Stepwise engineering of a minibinder against a YdhG-like protein

The target is a YdhG-like domain-containing protein from Chloroflexota.

Target sequence: MRESHFLASAEVDRYLAFAPGPLKEIALELRNMVASVCPEATERILWGGLSYHNSRHGGPVKGAICQIELRRDHVRLSFIHGVRLMDRTSLLGGDRLSKRFLVLKSIEAAPWGEIRQLIEEAARLDPSTLTPLFHGKG

Starting minibinder: MEEIDLSNLSEEERLLLLAEIADERLRYFQEQESTASGPARRILRAAASAVRGFFDAIEDYYIQLEAQQ

All structures and binding effects described here are computed predictions, not experimental measurements.

The first design is A19Y+E66L. Ala19, in the binder's first helix, rests on target Trp47, while Glu66, in the second, hydrogen-bonds to the backbone of target Lys62. This variant is a weaker predicted binder than the starting sequence, which remains the current lead. No reliable binding geometry emerges. Tyrosine may crowd the tryptophan, and leucine cannot keep the hydrogen bond, but their effects cannot be separated.

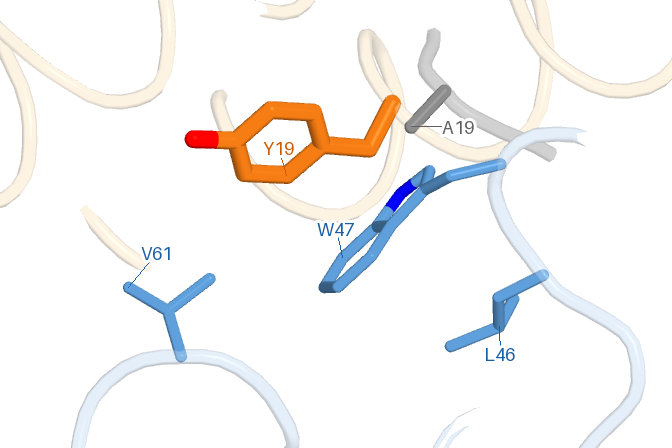
A19Y beside target Leu46, Trp47 and Val61, with the old side chain gray, the new one orange and target residues blue. Here and below, any dashes link polar atoms that lie close in one sampled model; some don't hold up in repeat predictions, and the text doesn't count them.

L16I alters a first-helix leucine lying against target Trp47 and Pro60. The replacement is expected to leave the binder about as able to bind, and is not kept. Isoleucine loses the proline but still reaches the tryptophan, which may be hydrophobic contact enough.

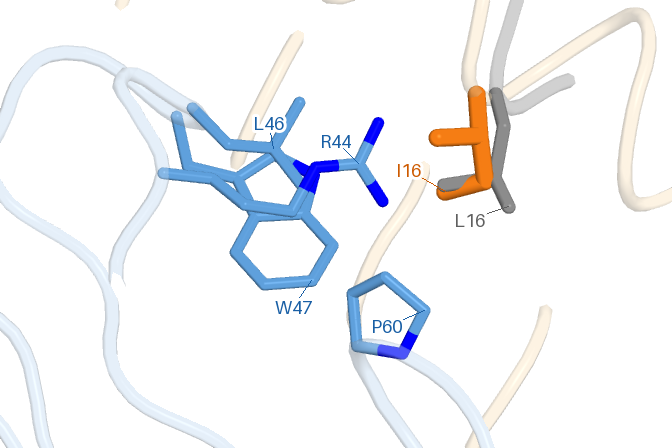
L16I near target Arg44, Leu46, Trp47 and Pro60.

E59Q changes a second-helix glutamate that lies against target Trp47 and Ile80, hydrogen-bonds to Gln67 and forms a salt bridge with Lys99. For predicted binding, the replacement is highly beneficial, and this design becomes the current lead. Glutamine keeps both hydrophobic neighbors and hydrogen-bonds to the lysine, although binder Arg52 loses a bond to the backbone of target Gly48. A neutral amide probably costs less to withdraw from water into this partly nonpolar site than a carboxylate does.

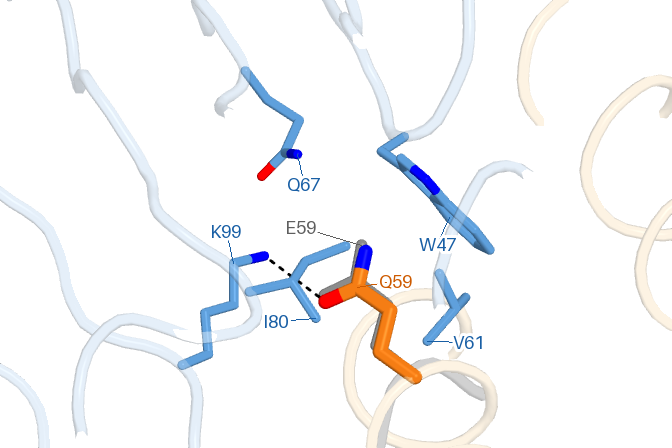
E59Q among target Trp47, Gln67, Ile80 and Lys99.

In Q30R+R52Q+Q64I, first-helix Gln30 only grazes target Leu70, while second-helix Arg52 and Gln64 lie against target Arg71 and Leu97, respectively. With these replacements the complex is predicted to form more readily, and all three enter the current lead. Binder Arg30 contacts target Phe18 and hydrogen-bonds to Tyr15 and the backbones of Gly48 and Leu70. Binder Gln52 also bonds to that leucine's backbone, while Ile64 scarcely reaches the target. The new bonds and relief of arginine-arginine repulsion are plausible causes, though neither is isolated.

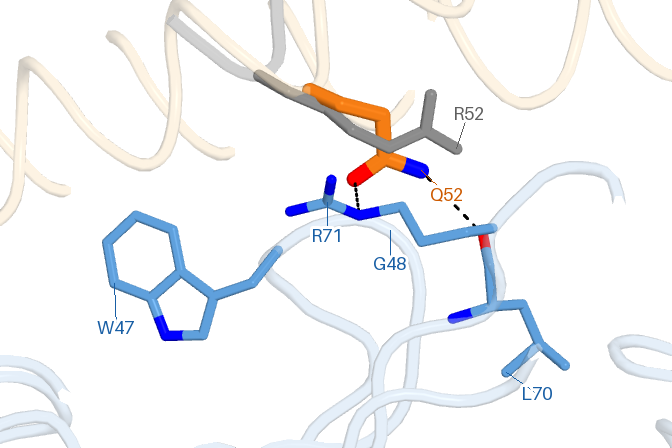
R52Q near target Trp47, Gly48, Leu70 and Arg71.

N8G+S34A+S49D changes a loop asparagine and a serine in each helix, none in lasting contact with the target. Computed affinity declines relative to the current lead. The new residues also stay clear, but binder Asp23 loses its hydrogen bond to target Trp47, and binder Arg30 loses those to target Tyr15 and Gly48, suggesting an indirect effect.

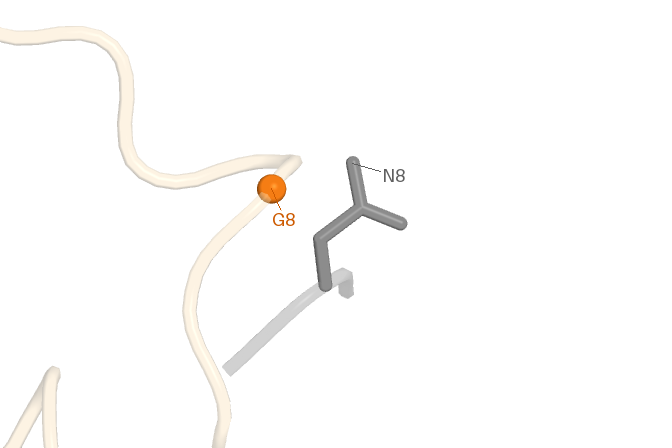
N8G, with no target residue close enough to draw.

Y61R replaces a second-helix tyrosine that has no regular partner on the target. As a variant of the current lead, it is predicted to be about equally effective, and is set aside. Arginine finds no partner either, which probably explains the tolerance despite some shifted contacts elsewhere.

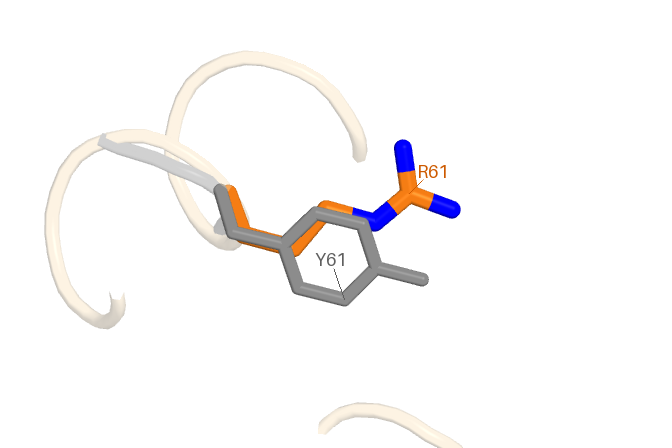
Y61R, with no target residue in drawing range.

S49D alone changes the second-helix serine, which sits out of steady contact. This variant is expected to be less able to bind and is dropped. The aspartate gains no partner, and binder Asp23 and Arg30 again lose hydrogen bonds, to target Trp47 and Tyr15. Local contacts do not explain these distant losses.

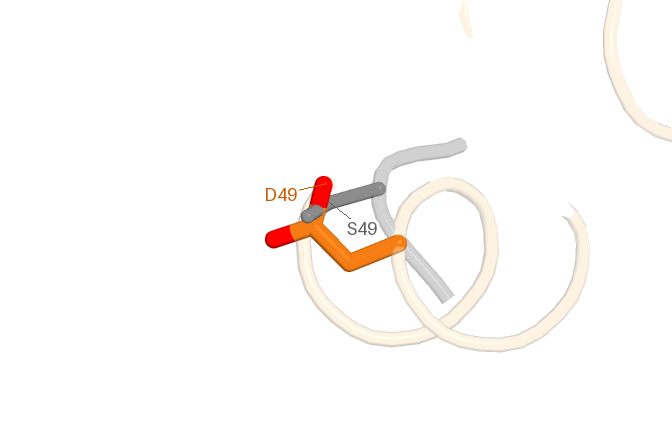
S49D, with no target residue near enough to show.

E12Q+L26I+R27Y alters the first helix. Glu12 hydrogen-bonds to the target backbone at Gly59, Val61 and Lys62, while binder Leu26 and Arg27 merely brush target Gly48 and Tyr15. The combination is severely detrimental to predicted binding and is discarded. The binder can no longer be placed with confidence. Weaker backbone bonding by glutamine, isoleucine's poorer fit to a helix and tyrosine's bulk are all possible causes.

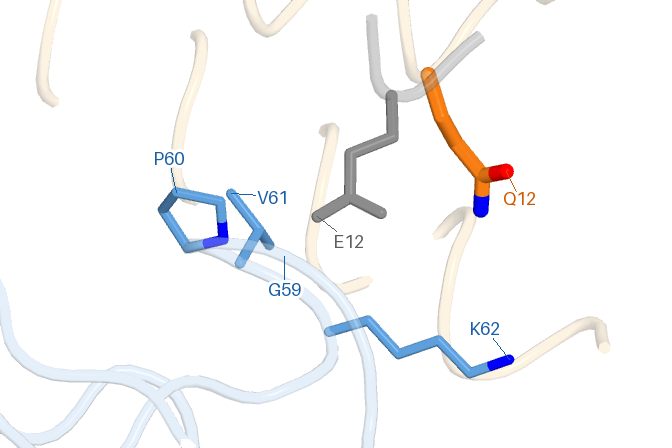
E12Q laid onto the earlier design's pose, near target Gly59, Pro60, Val61 and Lys62.

L16N returns to the leucine covering target Trp47 and Pro60. The modelled complex forms less readily, so leucine stays. Asparagine makes no lasting contact. Taken with the tolerated isoleucine, this suggests that the position needs hydrophobic bulk more than an exact shape.

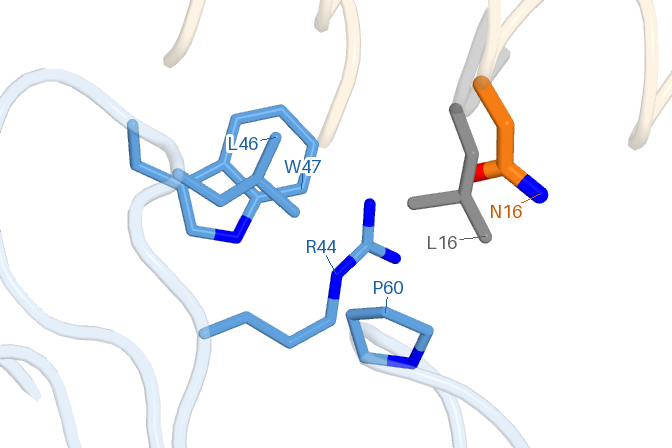
L16N near target Arg44, Leu46, Trp47 and Pro60.

R27K+I64T changes residues that lightly touch target Tyr15 and Leu97, respectively. Computed affinity is on par with the current lead, which is retained. Lysine makes no steady contact, and threonine settles against target Phe134. Both positions appear peripheral enough to accept modest changes.

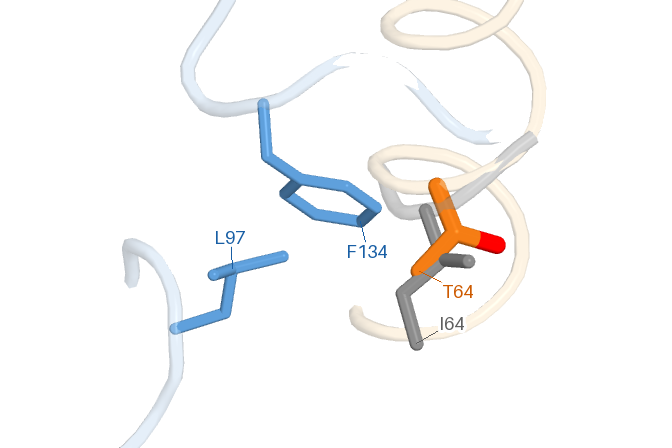
I64T beside target Leu97 and Phe134.

In D23Y+Q59Y, first-helix Asp23 touches target Leu46 and hydrogen-bonds to the backbones of Trp47 and Gly48, while binder Gln59 sits among target Trp47, Ile80 and Lys99. This variant is a far weaker predicted binder than the current lead and is rejected. No dependable bound structure results. The aromatic rings may not fit where smaller polar groups made hydrogen bonds, though either replacement could be responsible.

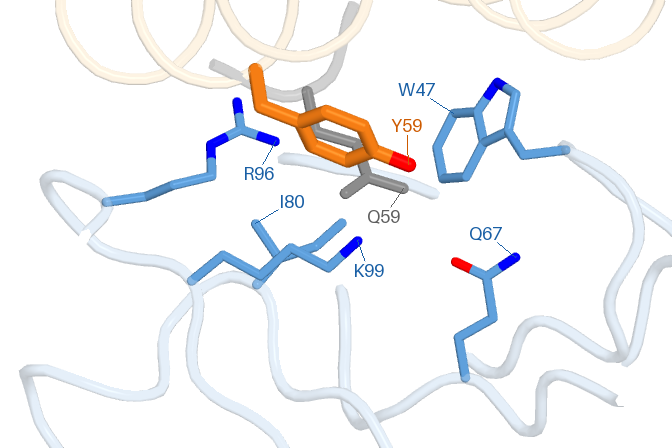
Q59Y with target Trp47, Gln67, Ile80, Arg96 and Lys99.

S49D+F55L changes the unpartnered Ser49 together with a second-helix phenylalanine resting on target Trp47. The pair is expected to leave the binder better able to bind, and both join the current lead. Leucine keeps the tryptophan contact, the aspartate now forms a salt bridge with target Arg72, and binder Gln52 moves its hydrogen bond from the backbone of target Leu70 to that of Trp47. Since S49D alone is unfavorable, the smaller leucine may let the helix settle so that the charges meet. F55L is not tested alone, so the aspartate's contribution is uncertain.

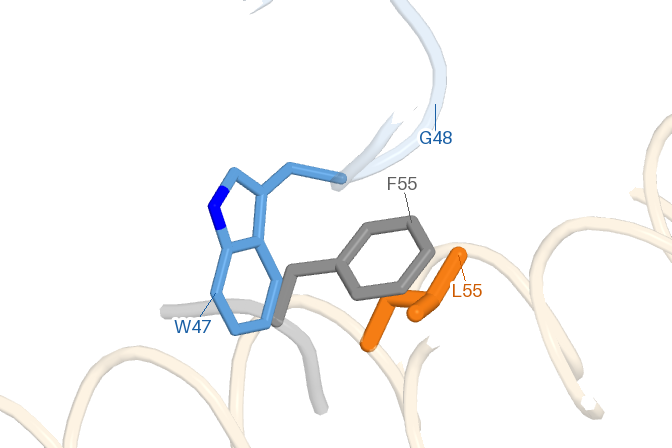
F55L beside target Trp47 and Gly48.

E3D+D23N changes a loop glutamate without steady target contact, along with the aspartate bonded to the backbones of target Trp47 and Gly48. For predicted binding the pair is strongly detrimental, and neither is kept. Binder Asn23 retains only the bond to the glycine, and binder Arg30 loses its bonds to target Tyr15 and Gly48. Because binder Asp3 remains out of contact, D23N is the likelier cause: an amide exchanges one of the carboxylate's accepting oxygens for a hydrogen-bond donor.

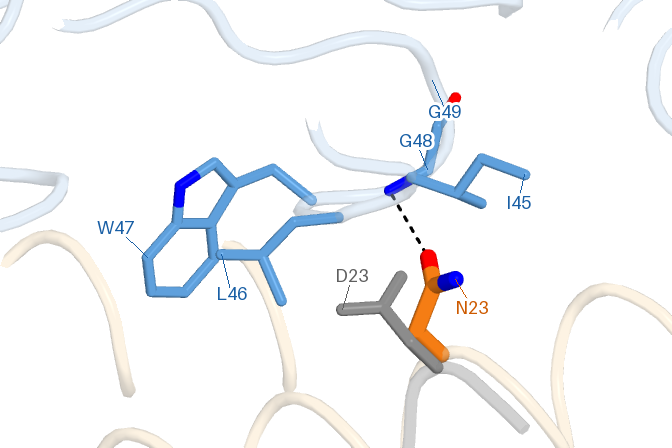
D23N beside target Leu46, Trp47 and Gly48.

I58M replaces a second-helix isoleucine lying against target Trp47. The complex is predicted to form about as readily, and isoleucine is retained. Methionine only skims the ring, suggesting that close packing here adds little.

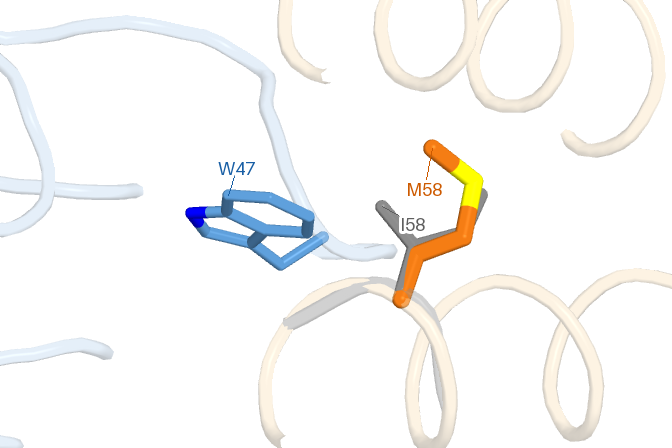
I58M beside target Trp47.

D23P changes only the aspartate that holds the backbone of target Trp47 and Gly48. Computed affinity falls far below that of the current lead, which stands. Proline contacts target Tyr15, Ile45, Leu46 and Gly48, and its backbone bonds to the tyrosine, but the aspartate's hydrogen bonds vanish, as do some from binder Arg30. Added packing apparently cannot replace them, and proline may also distort the helix.

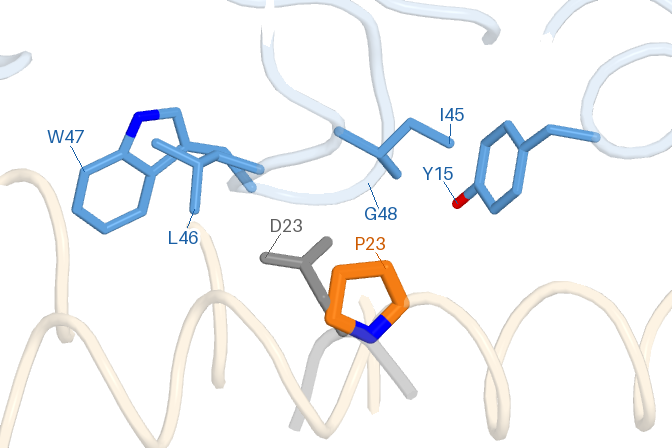
D23P among target Tyr15, Ile45, Leu46, Trp47 and Gly48.

In R27Y+Q59D, the arginine rests on target Tyr15, while the glutamine contacts target Trp47 and Ile80 and hydrogen-bonds to Gln67 and Lys99. This variant is predicted to be a much weaker binder and is not adopted. It docks differently, with the new tyrosine at target Arg71 and Arg72 and the aspartate paired with target Arg96. Restoring charge at binder position 59 may disfavor the earlier arrangement, but R27Y also appears in another much poorer design and could share the blame.

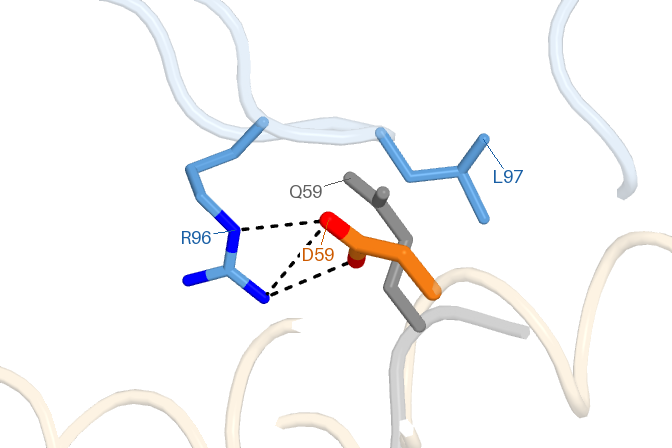
Q59D near target Arg96 and Leu97, with the old binder laid onto the new pose.

The best design overall carries Q30R+S49D+R52Q+F55L+E59Q+Q64I. It has a confidently modelled interface and is predicted to bind far better than the starting sequence.

Final sequence: MEEIDLSNLSEEERLLLLAEIADERLRYFREQESTASGPARRILRAAADAVQGFLDAIQDYYIILEAQQ

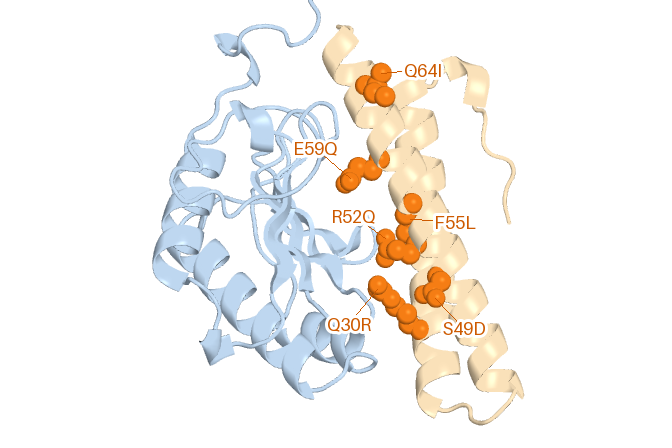
The final complex, with the target pale blue, the binder pale orange and side chains that differ from the start as orange spheres.

The predictions favor a binder that surrounds target Trp47 with nonpolar side chains and hydrogen-bonds to the backbone around it. On the binder, Ala19, Leu55, Ile58 and Tyr62 cover the tryptophan, with leucine or isoleucine suiting nearby position 16. The main polar anchors appear to be aspartate at 23, neutral glutamine at 59 and, less certainly, arginine at 30. Facing target Arg71 and Arg72, the favored combinations have a neutral residue at binder position 52, and aspartate at 49 only alongside Leu55. The predictions argue against replacing binder Asp23, putting a small polar residue at 16 or placing negative charge at 59. They also suggest caution with tyrosine at binder positions 19, 27 and 59, although each appears only together with other replacements.